Biochemist: The target is an endonuclease/exonuclease/phosphatase family protein from Flavobacteriaceae, possibly one domain of it: MLLIIVFVPYGLFENIRTKKRIWVFNTHFDHVGELARIESTKLIINKINAVNTKNYSIILTGDFNLEDSAESIKLLSAQLHDSKLHALQKHGPEGTFNAFKFDKPVITRIDYIFTSPNVTVNKYAVLSDSDHCRYPSDHLPVYTELDIK

The starting minibinder is: DDPARLWVALFDDDPRSRELARRAMEREARRSGEPVSASDLRLVSDSNLIRGPPGVLRMLESVR

Co-folded model of the target and the binder:
């Protein structure tokens, strides 16, 4: 069954100091069916391969609404590096989504930063305010420090 | 220094989430031993850019 793909904004960006270029993709997967998510994932992978003829670095970010056991995340991880799994240093809770349950561990991870394999992930962190904390959103920020070739 | 270093954060579009991400990025930049001005990324090609959720583009601007 074919499902309409939601917009996936992307662009080629240049760091004005180093002149290094990167492709940046952002997506948000809806709560709708798993088949739609799989087809959207294949479309994203195909688009990345189609535009990146110069083999620039790739960054794909977004709220995928899927944990890393999902087929869509496995497909992405076969083509790109999941920054959490490839980081040299990691900080913060295991997950990114707490549904405003401030007194519970954050273990559900549905927000990702993927990179092409030629990017080094020096640090990966999920940011939580540990002091007297209430999370400002039901998602915690995800932060990476990357070296781009 | 390392001209290839890039910081990327993904966060909700709300002031506290932005400030938390900004503070964390600033703290990590100071730990490198060399202050890093916000990196500027500028759009080189957008002929296929379709606007969607504001996350990534806003986050890259915030890293600057």
């Amino acid at each position: 069954m074919l499902l309409i793909i939601v917009f996936v904004p992307y662009g080629l960006f240049e760091n004005i100091r180093t002149k290094k270029r990167i492709w940046v993709f952002n997506t948000h997967f809806d709560h709708v069916g798993e088949l739609a998510r799989i087809e959207s994932t294949k479309l994203i992978i195909n688009k990345i391969n189609a535009v990146n003829t110069k083999n620039y670095s790739i960054i794909l970010t977004g709220d995928f609404n899927l944990e890393d056991s999902a087929e869509s995340i496995k497909l992405l991880s076969a083509q790109l590096h999941d920054s959490k799994l490839h980081a040299l240093q990691k900080h913060g809770p295991e997950g990114t989504f707490n549904a405003f349950k401030f007194d519970k561990p954050v273990i559900t991870r549905i927000d990702y930063i993927f990179t092409s394999p030629n990017v080094t992930v020096n640090k990966y962190a999920v940011l939580s305010d540990s002091d007297h904390c209430r999370y400002p959103s039901d998602h915690l920020p995800v932060y990476t420090e990357l070296d781009i070739k | 220094d390392d001209p290839a270093r890039l910081w990327v954060a993904l966060f909700d579009d709300d002031p506290r989430s932005r400030e938390l991400a900004r503070r964390a990025m600033e703290r990590e930049a100071r730990r490198s031993g060399e202050p890093v001005s916000a990196s500027d990324l500028r759009l080189v090609s957008d002929s296929n850019l379709i606007r969607g959720p504001p996350g990534v583009l806003r986050m890259l601007e915030s890293v600057r």

Structural biologist: Every structure and binding verdict here is a prediction from a modeled interface, not a measurement.

Biochemist: The first trial makes p.Leu10Thr and p.Glu61Gly. Leu10, in the binder's first strand, packs against target Gly62, Asp111 and Ile113 and hydrogen-bonds backbone to backbone with Val142. Glu61, in its third strand, has no steady contact. Is the variant a stronger binder?

Structural biologist: Yes, predicted to be much stronger, so it becomes the incumbent. The pose shifts. Thr10 keeps the backbone bond and nestles against target Thr61, Ile113 and Val142, while Gly61 gains a backbone bond to target Leu12. Smaller side chains may let the strands seat better, though neither substitution can claim the credit alone.

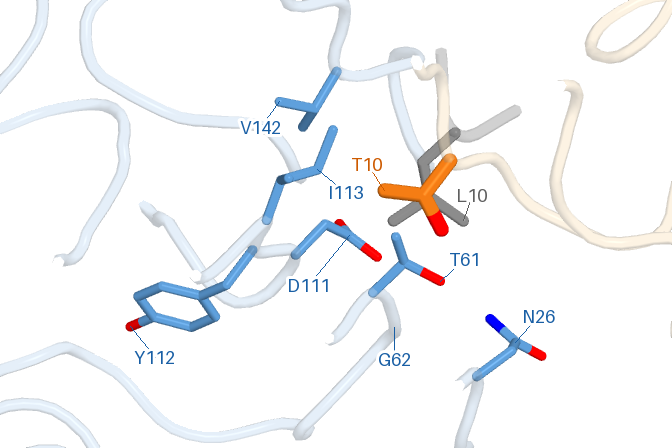
The p.Leu10Thr site near target Thr61, Ile113 and Val142, with the old side chain gray, the new one orange and target residues blue. Here and below, any dashes link polar atoms that lie close in one sampled model; the text counts only contacts that most of the models share.

Biochemist: Next come p.Ala9Ser and p.Val44Met. First-strand Ala9 rests on target Tyr143, and loop residue Val44 on target Pro9. What is your best estimate: is binding strengthened, weakened or preserved?

Structural biologist: Weakened, by this estimate. Ser9 bonds to the target's Val142 backbone, and Met44 reaches target Tyr10, Phe13, Val24 and Phe25. But binder Thr10 and Phe11 lose their packing on target Val142 and Pro141, which may outweigh the gains.

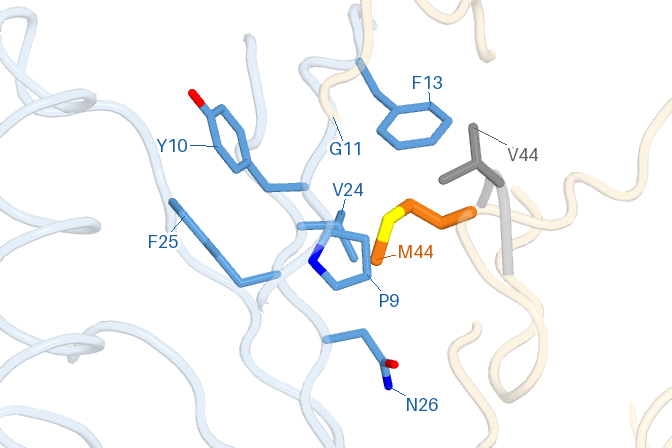
The p.Val44Met site near target Tyr10, Phe13 and Val24, with the old binder laid onto the new pose.

Biochemist: Any binding penalty from p.Thr10Asn with p.Ala21Lys? Thr10 sits against target Thr61, Ile113 and Val142, and helical Ala21 only grazes target Leu127 and Pro141.

Structural biologist: Yes, a large predicted penalty, with no reliable pose. Asparagine may be too polar for that largely hydrophobic site, or lysine too long for its space.

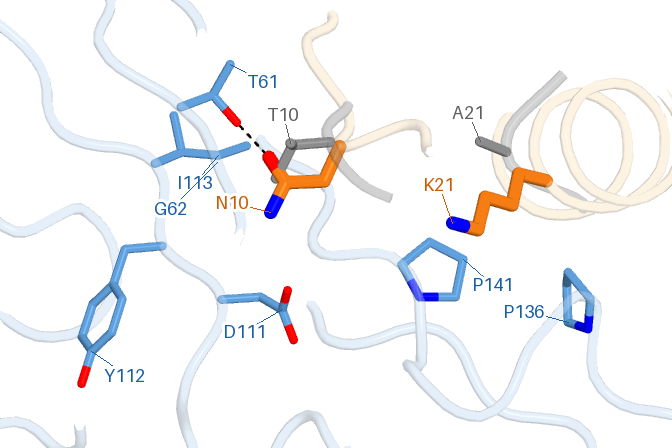
The p.Thr10Asn and p.Ala21Lys sites with target Thr61, Ile113 and Pro141.

Biochemist: In the third strand, Met59 touches target Phe13, while Leu60 backbone-bonds to target Leu12 and packs against Leu12, Glu14 and Arg21. Before I order p.Met59Ser with p.Leu60Tyr, do they hurt binding?

Structural biologist: Yes, predicted binding suffers badly, and the binder cannot be placed with confidence. Serine offers an aromatic ring little surface, and tyrosine may not fit leucine's space.

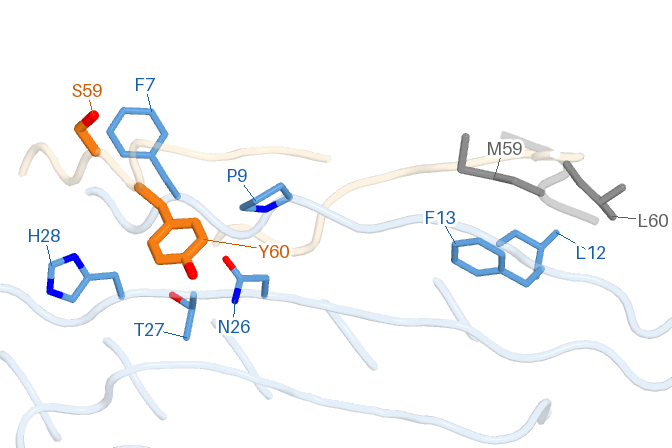
The p.Met59Ser and p.Leu60Tyr variant laid onto the earlier pose, near target Leu12 and Phe13.

Biochemist: Does p.Leu41Asn with p.Met59Phe represent an improvement? Loop residue Leu41 has no steady partner, and Met59 lies on target Phe13.

Structural biologist: No, a large predicted regression. Asn41 finds no partner either, and Phe59 still touches target Phe13. Elsewhere some contacts come and others go, without clearly explaining the drop.

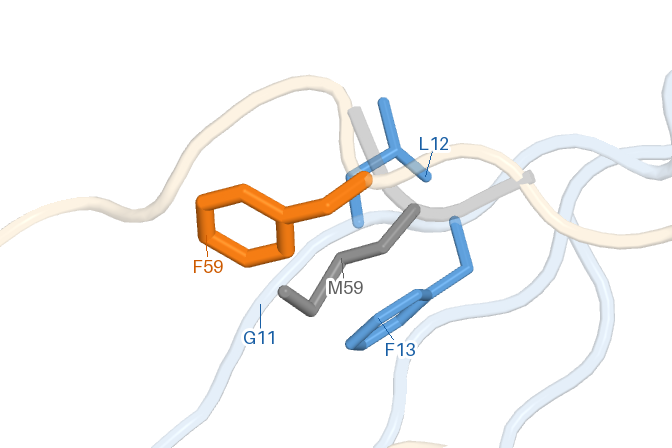
The p.Met59Phe site beside target Gly11, Leu12 and Phe13.

Biochemist: Now p.Thr10Glu and p.Arg16Met. Thr10 occupies its site by target Ile113 and Val142, and helical Arg16 leans on target Pro136. Is this a stronger binder?

Structural biologist: No, it is predicted to be far weaker, with no trustworthy pose. Burying a carboxylate among hydrophobic residues is probably costly, though Met16 may contribute.

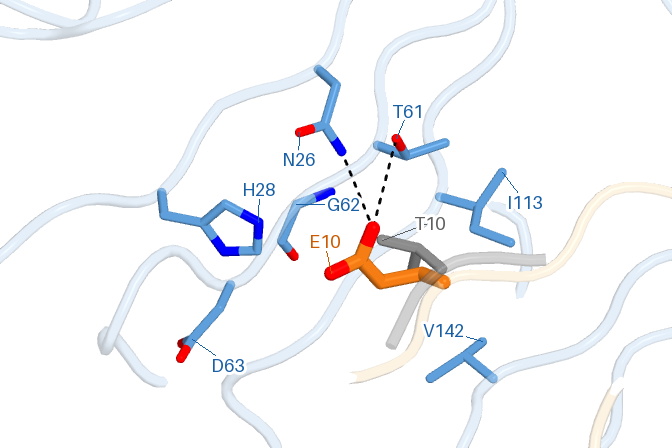
The p.Thr10Glu site near target Thr61, Ile113 and Val142.

Biochemist: Helical Leu20 covers target Leu127 and Pro141, and Leu60 lies against target Leu12, Glu14 and Arg21. Your estimate for p.Leu20Val with p.Leu60Arg?

Structural biologist: They weaken binding greatly, by this estimate, and the docking is uncertain. Valine may fall short of its hydrophobic patch, while arginine would bring positive charge near target Arg21.

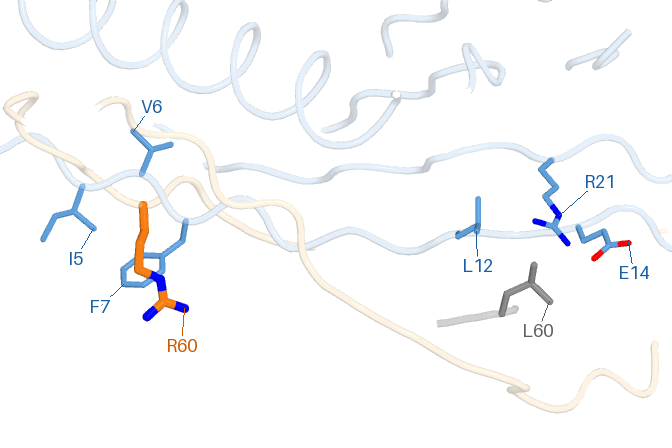
The p.Leu60Arg site near target Leu12, Glu14 and Arg21, with the variant laid onto the earlier pose.

Biochemist: Any penalty from p.Leu41Ala with p.Gly61Leu? Leu41 lacks a steady contact, and Gly61 backbone-bonds to target Leu12.

Structural biologist: Yes, a heavy predicted penalty, and no dependable pose. Position 61 may have little room, which would also fit glutamate's lack of contact there. Still, both variants lacking binder Leu41 fare poorly, so it could matter to the fold.

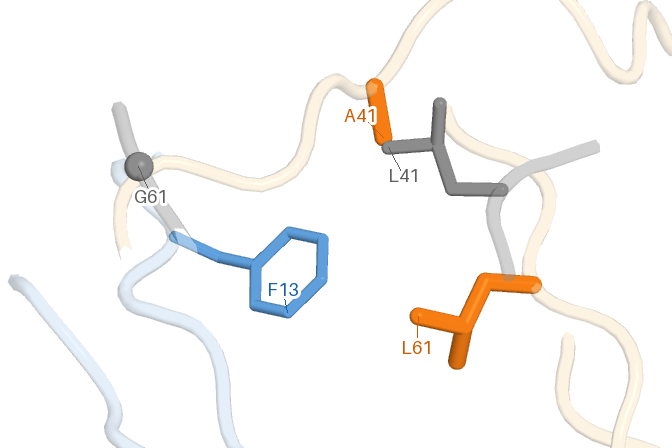
The p.Gly61Leu and p.Leu41Ala variant laid onto the earlier pose, with target Phe13.

Biochemist: Near the binder's ends, Pro3 touches target Arg17 and makes a backbone bond to Asn15, while Arg64 brushes target Pro9. Would p.Pro3Lys with p.Arg64His hurt binding?

Structural biologist: Yes, it suffers greatly in the prediction. Lys3 lies against target Asp147 instead, and His64 against target Phe7. Losing proline's rigidity may loosen the approach to the first strand, but the contacts hardly explain so large a fall.

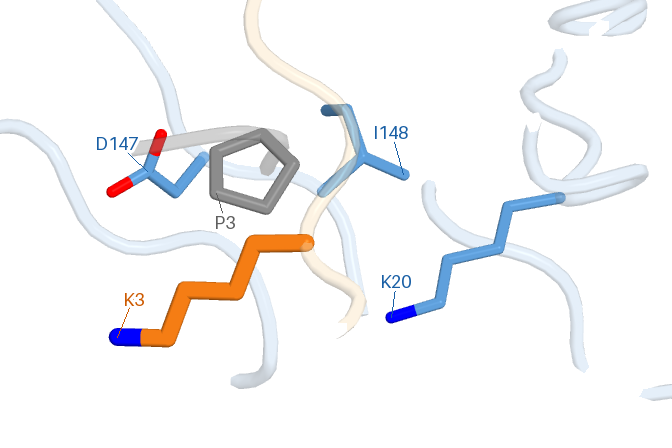
The p.Pro3Lys site near target Lys20, Asp147 and Ile148, with the old binder laid onto the new pose.

Biochemist: Is p.Arg16Ser with p.Arg58Met an improvement? Arg16 rests on target Pro136. Third-strand Arg58 makes a backbone bond and a salt bridge with target Glu14, and packs on Ile16.

Structural biologist: No, a severe predicted regression. The pose moves, Ser16 scarcely reaches target Pro136, and Met58 holds no steady contact. Binder Arg5 and Trp7 also lose their polar bonds to target Glu145. The arginines plausibly help anchor the binder.

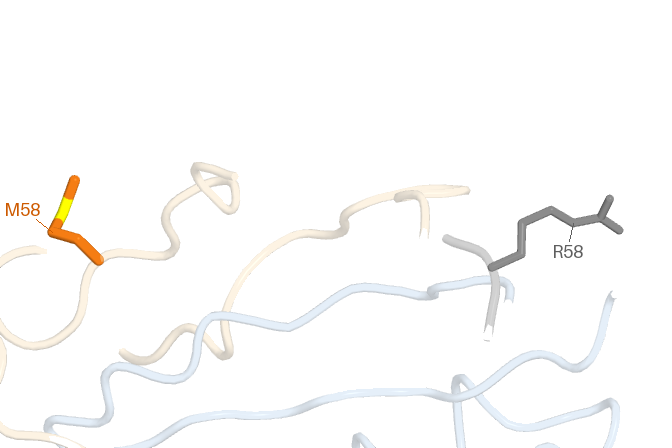
The p.Arg58Met site, with the old binder laid onto the new pose and no target residue close enough to draw.

Biochemist: In the first strand, Arg5 forms salt bridges with target Glu145 and Asp147, and Trp7 packs on target Tyr143 and Glu145, hydrogen-bonding to the latter. Do p.Arg5Tyr and p.Trp7Asn make a stronger binder?

Structural biologist: No, a much weaker one is predicted, without a credible pose. Tyrosine cannot supply the positive charge, and asparagine lacks tryptophan's broad ring. Both losses probably count.

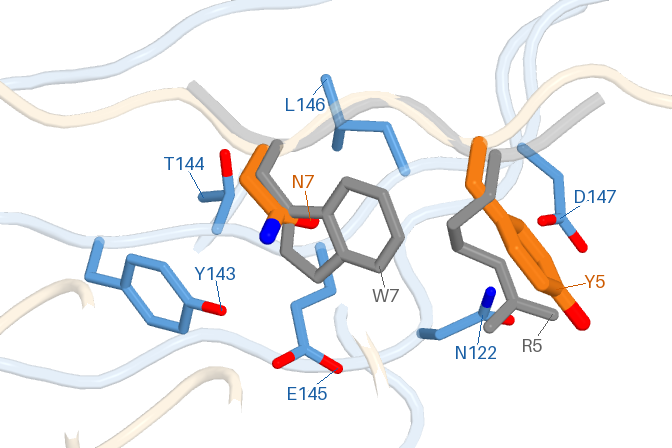
The p.Arg5Tyr and p.Trp7Asn sites with target Tyr143, Glu145 and Asp147.

Biochemist: Leu6, also in that strand, backbone-bonds to target Leu146 and packs against Leu146 and Ile148. Leu60 contacts target Leu12, Glu14 and Arg21. How do you rate p.Leu6Arg with p.Leu60Lys?

Structural biologist: Binding weakens sharply, by this estimate, and no convincing arrangement emerges. Both substitutions put charge against hydrophobic target residues. Every replacement of binder Leu60 so far accompanies a large loss, though always alongside another change.

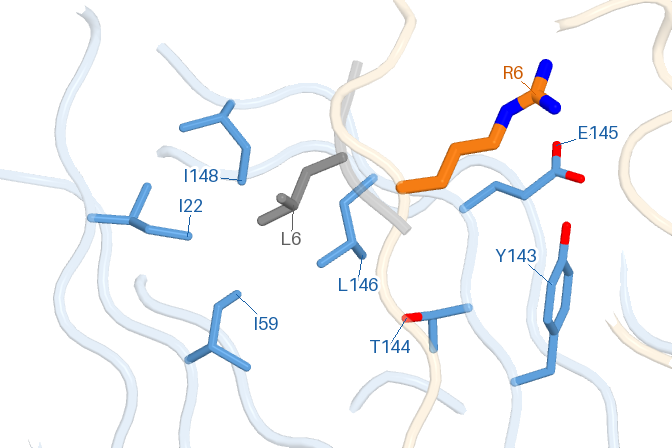
The p.Leu6Arg site near target Ile22, Leu146 and Ile148.

Biochemist: Any penalty from p.Asp14Val with p.Arg58His? Loop residue Asp14 just skims target Pro136, and Arg58 pairs with target Glu14.

Structural biologist: Yes, a large one is predicted, and the pose is unresolved. Histidine is shorter and mostly uncharged, so it would probably lose the salt bridge, as methionine does. Val14 might also disturb its loop.

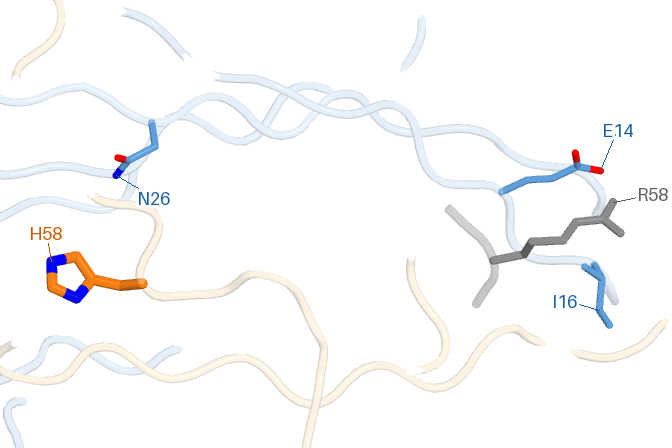
The p.Arg58His site with target Glu14 and Ile16, the variant laid onto the earlier pose.

Biochemist: Helical Ala24 touches target Leu127 and Tyr143. Loop residue Val56 packs against target Asn15 and Arg17 and backbone-bonds to Ile16. Before p.Ala24Phe and p.Val56Leu go on the order sheet, do they hurt?

Structural biologist: Yes, predicted binding suffers greatly. Phe24 keeps alanine's partners, and Leu56 keeps target Ile16 and Arg17 but not Asn15. The ring might crowd the helix against the target, although the contacts leave the cause open.

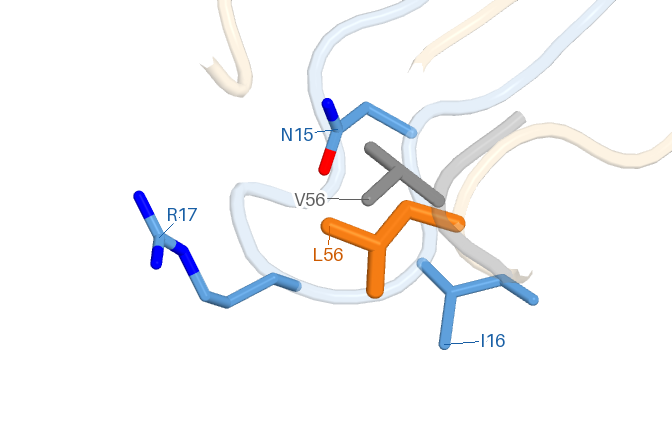
The p.Val56Leu site beside target Asn15, Ile16 and Arg17.

Biochemist: Does p.Ser47Arg with p.Val56Asp improve binding? Ser47, in a loop, hardly reaches target Asn26, and Val56 lies along target Asn15, Ile16 and Arg17.

Structural biologist: Yes, a predicted improvement, and both substitutions enter the incumbent. Arg47 packs against target His28 and hydrogen-bonds to it. Asp56 keeps the backbone bond to target Ile16 and adds a salt bridge with Arg17. Longer reach and complementary charge plausibly help, in unknown shares.

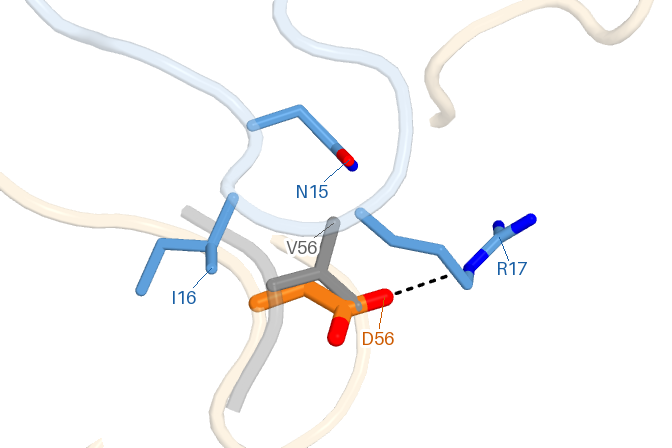
The p.Val56Asp site beside target Asn15, Ile16 and Arg17.

Biochemist: In the loop after the first strand, Phe11 packs on target Pro141, and Asp14 grazes target Pro136 and Ser137. Do p.Phe11Tyr and p.Asp14Thr give a stronger binder?

Structural biologist: No, a far weaker one, as modeled. Tyr11 stays on target Pro141, but Thr14 has no steady contact. Binder Thr10 loses packing on target Thr61 and Val142, and Trp7 its bond to target Glu145. A change in the loop may unsettle the neighboring strand.

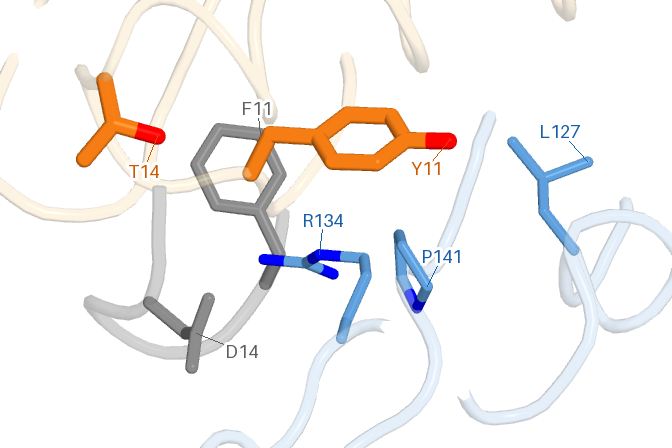
The p.Phe11Tyr and p.Asp14Thr variant with target Leu127, Arg134 and Pro141, the old binder laid onto the new pose.

Biochemist: What is your estimate for p.Phe11Tyr with p.Ser32Arg? Phe11 sits on target Pro141, and helical Ser32 has no steady partner.

Structural biologist: They strengthen binding, by this estimate, and both are kept. Tyr11 remains on target Pro141, and Arg32 makes no steady contact. Binder Leu20 gains target Ser128, while binder Glu28 loses its salt bridge to target Lys123, so the contacts scarcely explain the gain. Since tyrosine is tolerated here, p.Asp14Thr is the likelier cause of the previous loss.

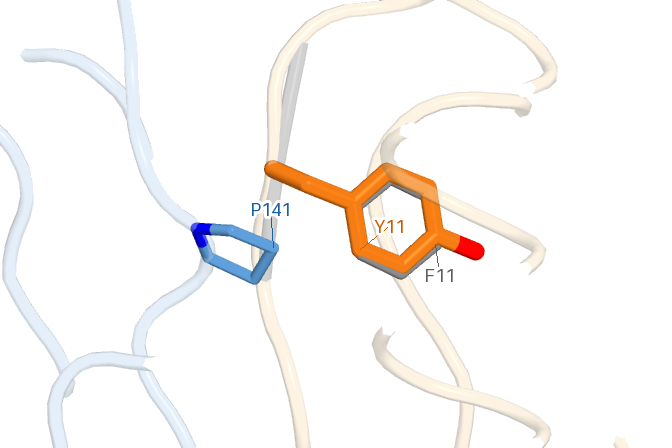
The p.Phe11Tyr site beside target Pro141.

Biochemist: Which design is best overall?

Structural biologist: That one, carrying p.Leu10Thr, p.Phe11Tyr, p.Ser32Arg, p.Ser47Arg, p.Val56Asp and p.Glu61Gly. It is predicted to bind far better than the start, with a confidently modeled interface: DDPARLWVATYDDDPRSRELARRAMEREARRRGEPVSASDLRLVSDRNLIRGPPGDLRMLGSVR

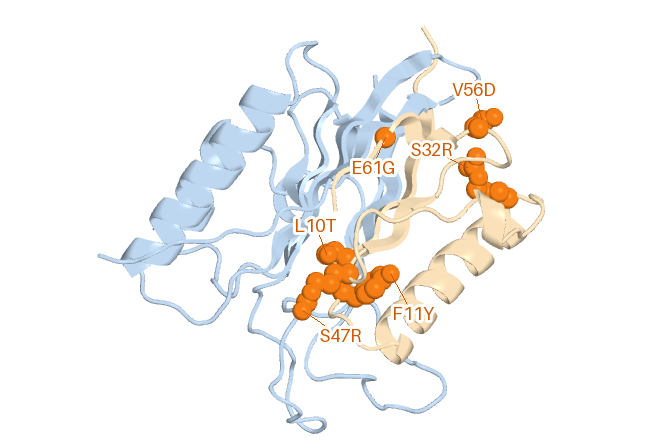
The whole final complex, with the target pale blue, the binder pale orange and side chains that differ from the start as orange spheres.

Biochemist: So what does this target want from a binder?

Structural biologist: The predictions favor backbone pairing along two target stretches: the binder's first strand against Val142 to Ile148, and its third strand and preceding loop against Tyr10 to Ile16. On the binder, they favor hydrophobic Leu6, Val8, Met59 and Leu60, a broad ring at 7, compact threonine at 10 and glycine at 61. Binder Tyr11, Leu20 and small Ala24 cover the patch around target Leu127 and Pro141.

They also favor matched charges, with binder Arg5 facing target Glu145 and Asp147, binder Arg58 facing target Glu14, and binder Asp56 facing target Arg17. Binder Arg47 adds reach to target His28.

They disfavor charge at binder positions 6, 10 and 60, extra bulk at 24 and 61, and replacing binder Arg16 or even lightly engaged Asp14 and Leu41. Because the substitutions come in pairs, each single-position preference remains an inference.